The target is a prophage protein, and the chain modelled here may be only one domain of it.

Target: MYVKGKTVVNQLNFLASEKVTSFTQTVDNTNYNVQTDDLGHKIIPAGTIYPTNDAKAIGVTYNEVDVTNGKQPVAVIQEGWVLGQRLPVAPSADAIKAMTAIHFKDIDALTAAQDGQV

The binder is a nanobody of 122 residues, numbered sequentially rather than by an antibody scheme.

Starting design: QVQLQESGGGLVQAGGSLRLSCAASGNISSNYLAGWYRQAPGKERELVAGINSDGRTDYADSVKGRFTISRDNAKNTVYLQMNSLKPEDTAVYYCAVLDFHTLRPGEAYLYWGQGTQVTVSS

Predicted starting complex, target first:
Amino acid sequence: MYVKGKTVVNQLNFLASEKVTSFTQTVDNTNYNVQTDDLGHKIIPAGTIYPTNDAKAIGVTYNEVDVTNGKQPVAVIQEGWVLGQRLPVAPSADAIKAMTAIHFKDIDALTAAQDGQV
Amino acid sequence: QVQLQESGGGLVQAGGSLRLSCAASGNISSNYLAGWYRQAPGKERELVAGINSDGRTDYADSVKGRFTISRDNAKNTVYLQMNSLKPEDTAVYYCAVLDFHTLRPGEAYLYWGQGTQVTVSS
Repeated sequence: MYVKGKTVVNQLNFLASEKVTSFTQTVDNTNYNVQTDDLGHKIIPAGTIYPTNDAKAIGVTYNEVDVTNGKQPVAVIQEGWVLGQRLPVAPSADAIKAMTAIHFKDIDALTAAQDGQV
Repeated sequence: QVQLQESGGGLVQAGGSLRLSCAASGNISSNYLAGWYRQAPGKERELVAGINSDGRTDYADSVKGRFTISRDNAKNTVYLQMNSLKPEDTAVYYCAVLDFHTLRPGEAYLYWGQGTQVTVSS
């Protein structure tokens, strides 16, 4: 396991509540949100909209996962309260609509950002 | 530290049944996700069945109706009941557990078993 320059974190910054419902899913290095770290590892950050950021979205990843060597298990939050503007990639309108059990506490700000108010 | 021990694999005729067990030892929480993966020769490892902390399950389409995942929280053991086995179910089966760190939110500890061979002969 690699975590670049890991600092002890107090809490996930994108959760508005610690009460979540998660399922095991599988991710790999073909995921749209794979990042390459300073050591060349392929990392999918926590808070990734899964499996894709569109109408197929079912949830948000709970944990960071190293997929350098292929398929790995990941916990996917399928019910809970989330701050969408704190996710590594902002949720699309279609993803928000598809994830009916994910509640975005920042929905007004998130919707304003999607309307092009930059 | 958590260790996973799989058992129950072996050779079985097509149409037969096997029951895999995955016993977790060490300090595992009550809030873990578990799954069974399999890897056939020349294929990538795939999720076969998963079970979450409240007992809800999910299955790959290829095993739906034939395989049942369950858990016994008192024993920290996860089971895979495999019925109506087919030669294409031949693989090494791996137990995986995602255990959540109570002091570091957003981290999960991933544990793998060593794998158990399932061979289904025609």

No measurement stands behind what follows: the structures are predicted, and the binding outcomes are computed from those predicted interfaces.

In the starting model, the nanobody sits against two strand segments of the target, T21 to T26 and Q72 to A75, and reaches the nearby loop at Y62 and N63. From CDR1, L33 rests on S22, F23 and A75. In CDR2, N52 hydrogen-bonds to the backbone of S22 and packs on F23, while R56 covers T21 and F23. CDR3 supplies L98 against P73, V74 and A75, F100 against Y62 and A75, A108 against N63, and L110 against P73. The framework contributes too: Y37 hydrogen-bonds to T26 and packs on P73, E44 forms a salt bridge with K71, L47 lies on Q25, and W112 on P73. Each candidate below makes one substitution in the parent, the best design so far.

## L33M

The first candidate changes CDR1, where the parent's L33 packs on S22, F23 and A75 of the target. Methionine is also nonpolar, but longer and unbranched. The substitution is predicted to weaken binding, and the parent stays as it was. The model does not place M33 with confidence, so there are no new contacts to read. Perhaps the more flexible chain fits this spot less well.

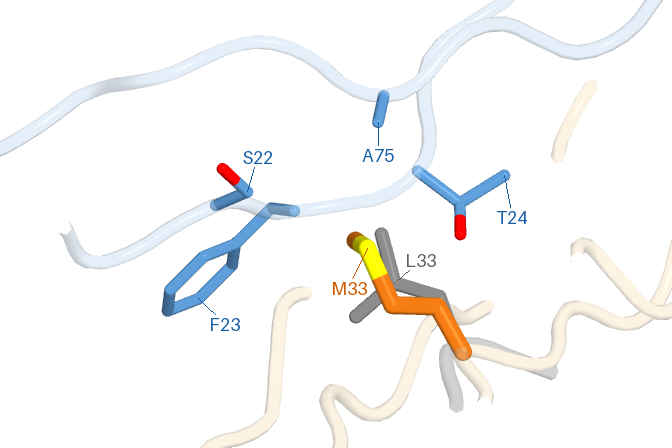
Close-up of L33M, with the old side chain in gray, the new one in orange, and target residues S22, F23, T24 and A75 in blue. Dashes in these pictures mark polar contacts in a single prediction; some don't hold up in repeat predictions, and the text doesn't count them.

## L98I

Early in CDR3, L98 lies on P73, V74 and A75 of the target. Isoleucine keeps the size and nonpolar character but moves the branch point. This candidate is predicted to bind more tightly and becomes the parent. I98 touches the same three residues, so the contact list does not explain the gain; a better fit of the differently branched side chain is one possibility.

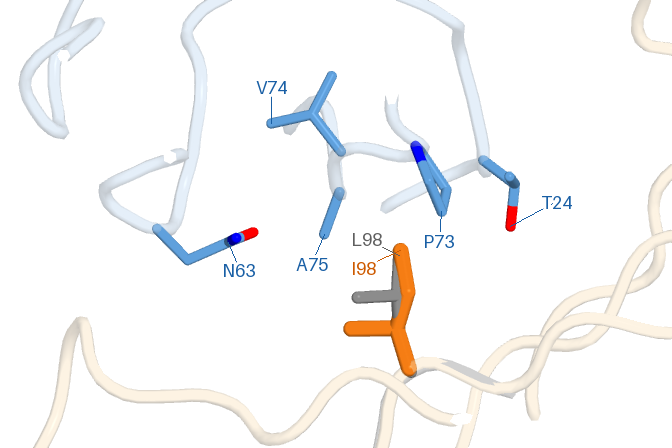
Close-up of L98I beside target residues T24, N63, P73, V74 and A75.

## F100V

The parent's F100, also in CDR3, packs on Y62 and A75 of the target. Valine is much smaller and has no ring. The calculation strongly disfavors the change, and the parent is kept. V100 still reaches Y62 but no longer A75. Valine may simply be too small to fill the space here.

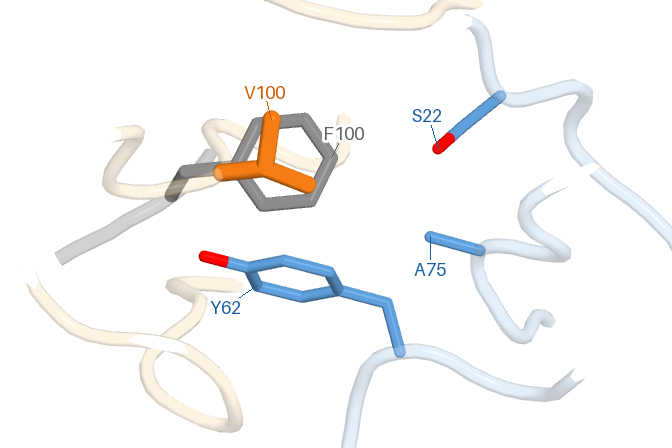
Close-up of F100V beside target residues S22, Y62 and A75.

## P105K

Further along CDR3, P105 makes only marginal contact with Q11, L12 and Y62. Lysine replaces a compact, rigid residue with a long, positively charged one. The result is predicted to be strongly deleterious, so P105 remains. K105 does find a partner, packing on the target's E18 and forming a salt bridge with it. That apparent gain does not offset the loss in the calculation, and the contacts do not show why.

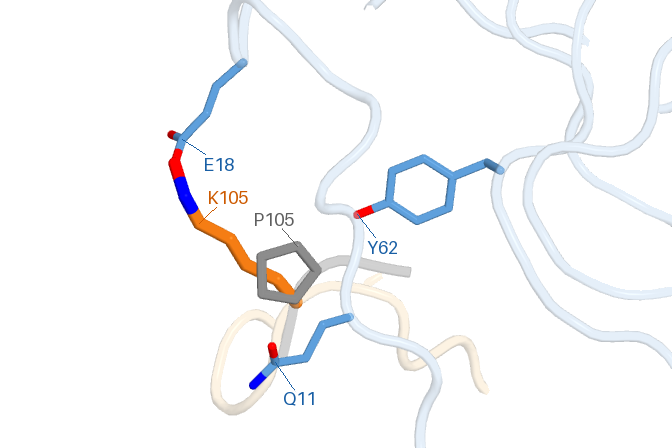
Close-up of P105K beside target residues Q11, E18 and Y62.

## T57I

T57, in CDR2, just grazes F23 of the target. Isoleucine trades its hydroxyl for a larger nonpolar side chain. Binding is predicted to weaken, and T57 is retained. I57 touches F23 no more firmly than before, while the binder's Y37 loses its packing on T26. Added greasy surface seems to gain nothing at this edge, though the contacts give only a partial explanation.

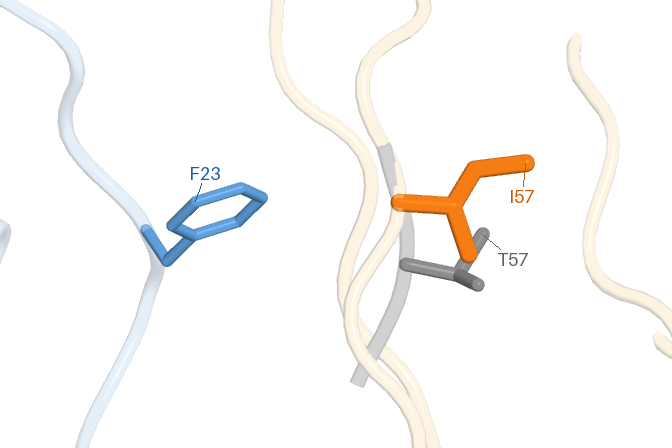
Close-up of T57I beside target residue F23.

## R56P

In the parent, R56 of CDR2 packs on F23 and forms a salt bridge with the target's E79. Proline is short and uncharged. The candidate is predicted to bind more weakly and is not carried forward. P56 still packs on F23, but the salt bridge is gone, as is the packing of Y37 on T26. The likely reason is charge: proline cannot pair with the acidic E79.

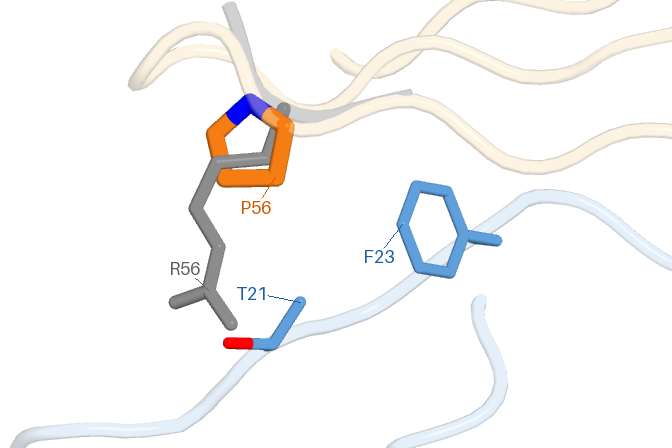
Close-up of R56P beside target residues T21 and F23, with the old binder laid onto the new pose.

## H101S

H101 sits in CDR3 without any steady contact to the target. Serine is smaller and lacks the ring. The calculation disfavors this substitution, and H101 stays. S101 has no steady contact either, so the interface offers no explanation; an effect on the loop itself is possible but not shown.

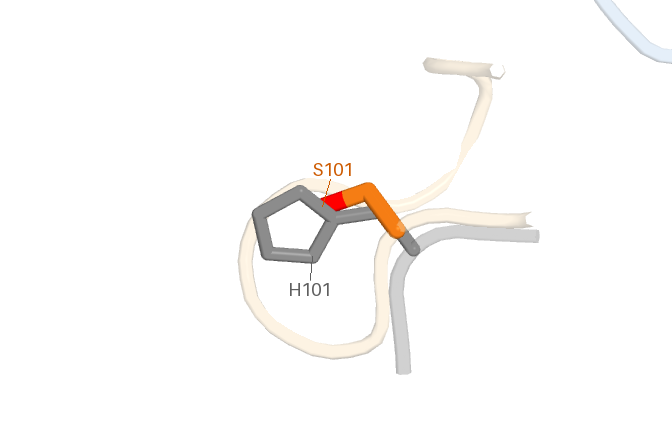
Close-up of H101S, with no target residue close enough to be drawn.

## L33W

Back in CDR1, the parent's L33 still rests on S22, F23 and A75. Tryptophan puts a large aromatic side chain in its place. This is predicted to weaken binding by a large margin, and leucine is kept. W33 has no reliable position in the model, so its contacts cannot be judged. Its bulk may be too much for the space that leucine occupies.

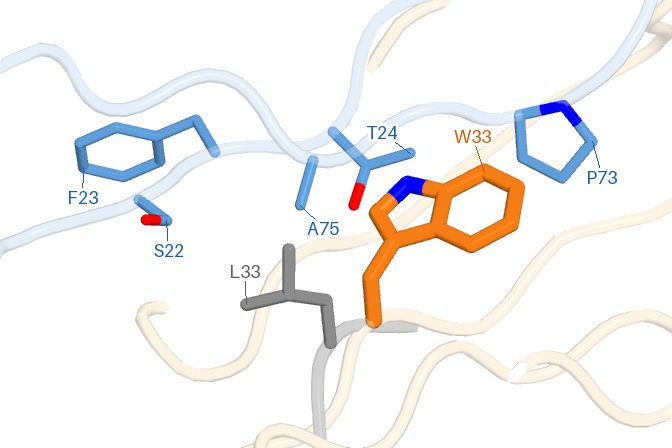
Close-up of L33W beside target residues S22, F23, T24, P73 and A75.

## L33F

The same leucine, with the same three target contacts, is now replaced by phenylalanine, an aromatic residue smaller than tryptophan. The candidate is predicted to be strongly deleterious, and the parent does not change. F33, too, lacks a trustworthy placement. Its size and flat ring may suit the site poorly.

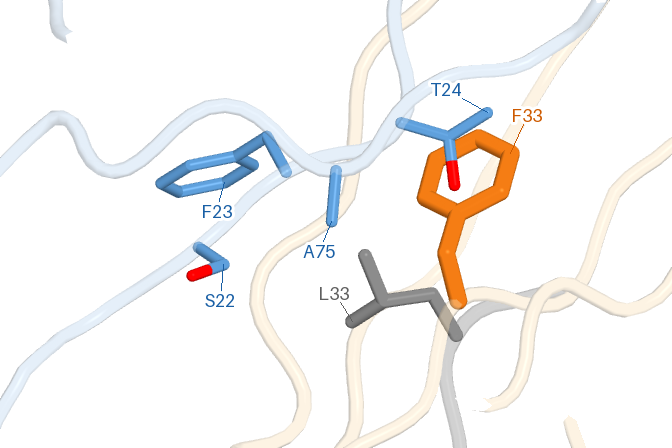
Close-up of L33F beside target residues S22, F23, T24 and A75, with the variant laid onto the earlier design's pose.

## E107Y

E107, late in CDR3, only brushes Y62 of the target. Tyrosine removes a negative charge and adds an aromatic ring. The substitution is predicted to be beneficial, and Y107 joins I98 in the new parent. Its recorded contact with Y62 is as slight as before, so the contacts do not account for the gain. Losing the charge, gaining the ring, or both may matter.

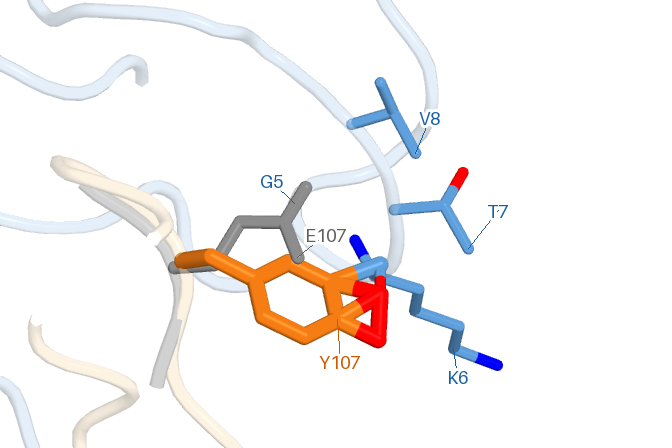
Close-up of E107Y beside target residues G5, K6, T7 and V8.

## Y109P

Y109 lies near the end of CDR3 and has no steady target contact. Proline removes its aromatic side chain and stiffens the backbone. Binding is predicted to weaken greatly, so Y109 is retained. P109 makes no steady contact itself, but the surroundings shift. The backbone of R104 gains a hydrogen bond to Y62, P105 packs on N13, and A108 on Y62; Y37 loses T26, L47 loses T24, and A96 loses P73. Proline's rigidity may disturb the loop, with an unfavorable balance overall.

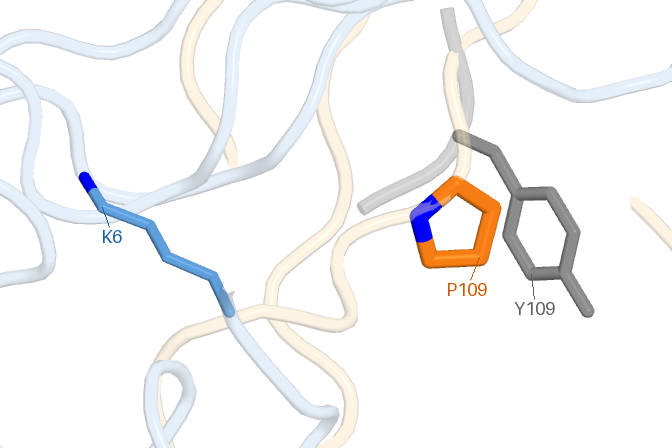
Close-up of Y109P beside target residue K6.

## A108S

The parent's A108, in CDR3, packs on N63 of the target. Serine is only a little larger but carries a polar hydroxyl. The calculation disfavors it heavily, and alanine stays. S108 hardly meets N63. Elsewhere, L47 moves from T24 to Q25, A96 no longer packs on P73, and W112 loses its hydrogen bond to Q72. A small nonpolar side chain may suit this close contact better.

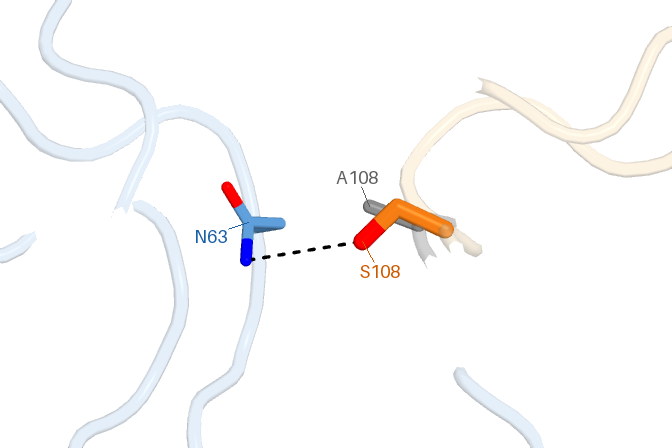
Close-up of A108S beside target residue N63.

## L33G

At L33, still packed on S22, F23 and A75, glycine takes away the side chain altogether. The candidate is predicted to bind far more weakly and is set aside. G33 is not confidently placed. With no side chain, it cannot supply leucine's nonpolar contact, which is probably part of the loss.

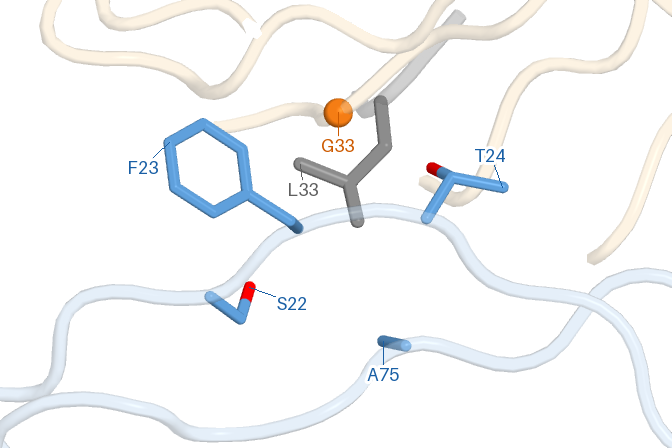
Close-up of L33G beside target residues S22, F23, T24 and A75.

## P105L

In the current parent, P105 packs on Q11 and L12 of the target. Leucine remains nonpolar but is more flexible. The prediction is a large loss of binding, and the parent is unchanged. L105 scarcely meets L12. L33 gains T24, Y37 shifts from T26 to Q25, and R56 gains a hydrogen bond to T21, but L47 loses T24 and N52 its hydrogen bond to the backbone of S22. Since lysine also fared badly here, proline's rigidity may be what matters.

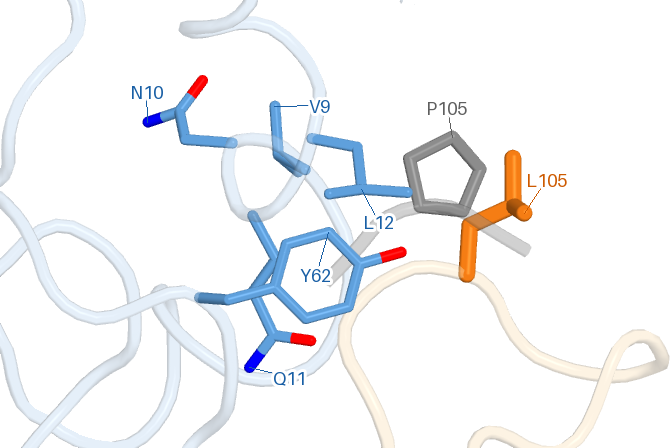
Close-up of P105L beside target residues V9, N10, Q11, L12 and Y62.

## F100L

F100 again packs on Y62 and A75 in the parent, which now carries I98 and Y107. Leucine is smaller than phenylalanine but larger than valine. This candidate is favored by the calculation and becomes the parent. L100 keeps Y62 and gives up A75, the same contact pattern as valine, so losing A75 cannot by itself decide the outcome. An intermediate, nonaromatic size may fit best, although valine was tried before Y107 was present.

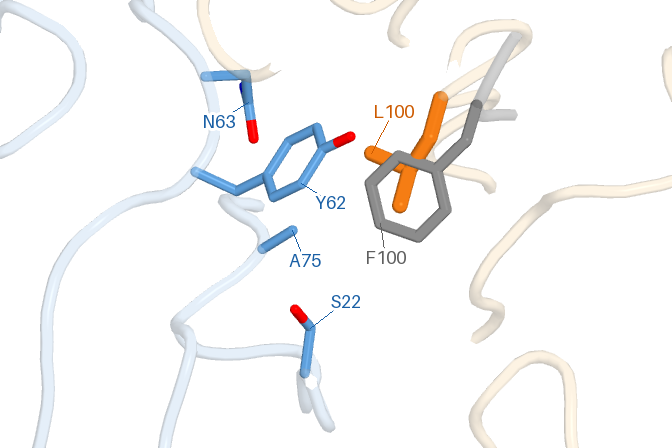
Close-up of F100L beside target residues S22, Y62, N63 and A75.

## L33W in the later parent

Tryptophan returns at position 33, now alongside I98, L100 and Y107. The leucine it replaces still touches S22, F23 and A75. Once more, binding is predicted to weaken by a large margin, and L33 is kept. W33 again has no dependable placement. The altered CDR3 does not make the site accept this bulky ring.

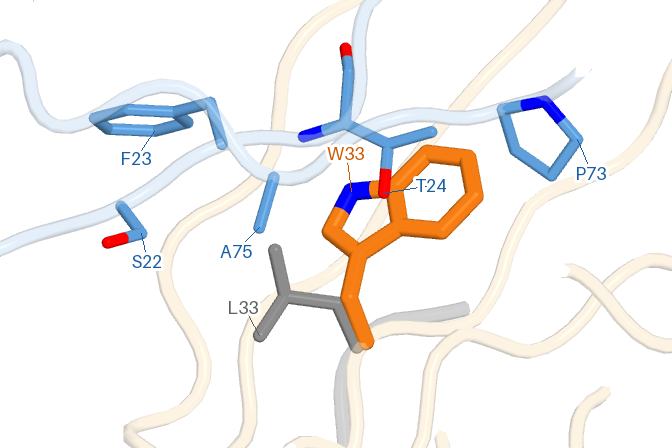
Close-up of L33W in the later parent beside target residues S22, F23, T24, P73 and A75, with the variant laid onto the earlier design's pose.

## G106F

G106, in CDR3, has no side chain; it meets the target through backbone-to-backbone hydrogen bonds with Y62 and E64. Phenylalanine adds a large aromatic group. The substitution is predicted to strengthen binding and is carried forward. F106 packs on Q11, N13, F14, L15, A46 and Y62, while its backbone still hydrogen-bonds to Y62 and to the backbone of E64. The A34 backbone also gains a hydrogen bond to T24, L110 packs on P73, and W112 on Q72. The new nonpolar contact is the likeliest source of the gain.

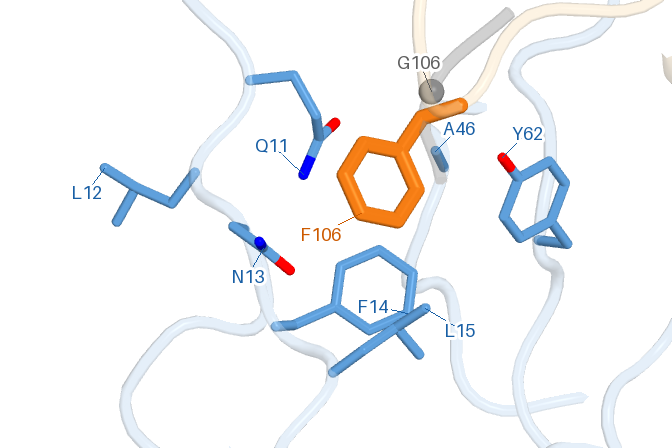
Close-up of G106F beside target residues Q11, L12, N13, F14, L15, A46 and Y62.

## The best design

The last candidate is the best overall. It carries L98I, F100L, G106F and E107Y, and is predicted to bind far more tightly than the starting design.

Final design: QVQLQESGGGLVQAGGSLRLSCAASGNISSNYLAGWYRQAPGKERELVAGINSDGRTDYADSVKGRFTISRDNAKNTVYLQMNSLKPEDTAVYYCAVIDLHTLRPFYAYLYWGQGTQVTVSS

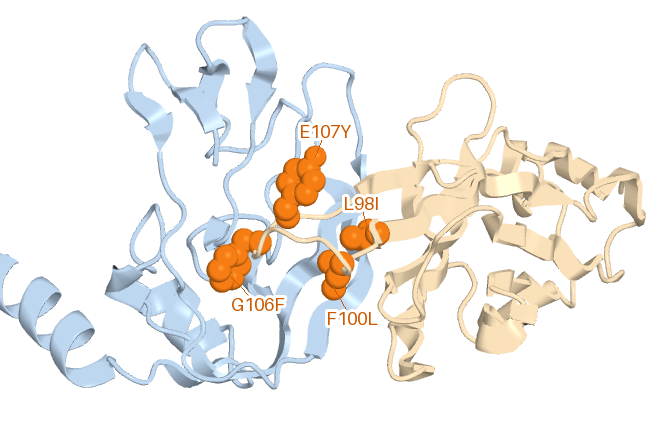
The whole final complex, with the target in pale blue, the binder in pale orange, and the four changed side chains as orange spheres.

## What this target wants from a binder

The predictions favor a nonpolar CDR3 surface against the target's P73 to A75 strand and the loops around Y62 and F14. Isoleucine suits position 98, and leucine is the best of the three residues tried at 100. At 106, a large aromatic side chain can cover Q11 to L15, A46 and Y62 without giving up the backbone hydrogen bonds, though phenylalanine is the only replacement tested. Tyrosine is preferred to glutamate at 107, for reasons the contacts leave open.

Position 33 wants leucine: methionine, phenylalanine, tryptophan and glycine are all disfavored. Position 108 favors small, nonpolar alanine over serine, and position 105 favors proline over lysine or leucine, even when lysine gains a salt bridge. At 56, arginine's positive charge suits the target's E79, and proline loses that pairing.

It is also best to leave T57, H101 and Y109 alone. Their direct contacts are slight or absent, yet the single replacement tried at each is predicted to weaken binding. Y37, E44, N52 and W112 contact the target in the final model through hydrogen bonds or packing, but none was varied, so keeping them is a cautious choice rather than a tested rule.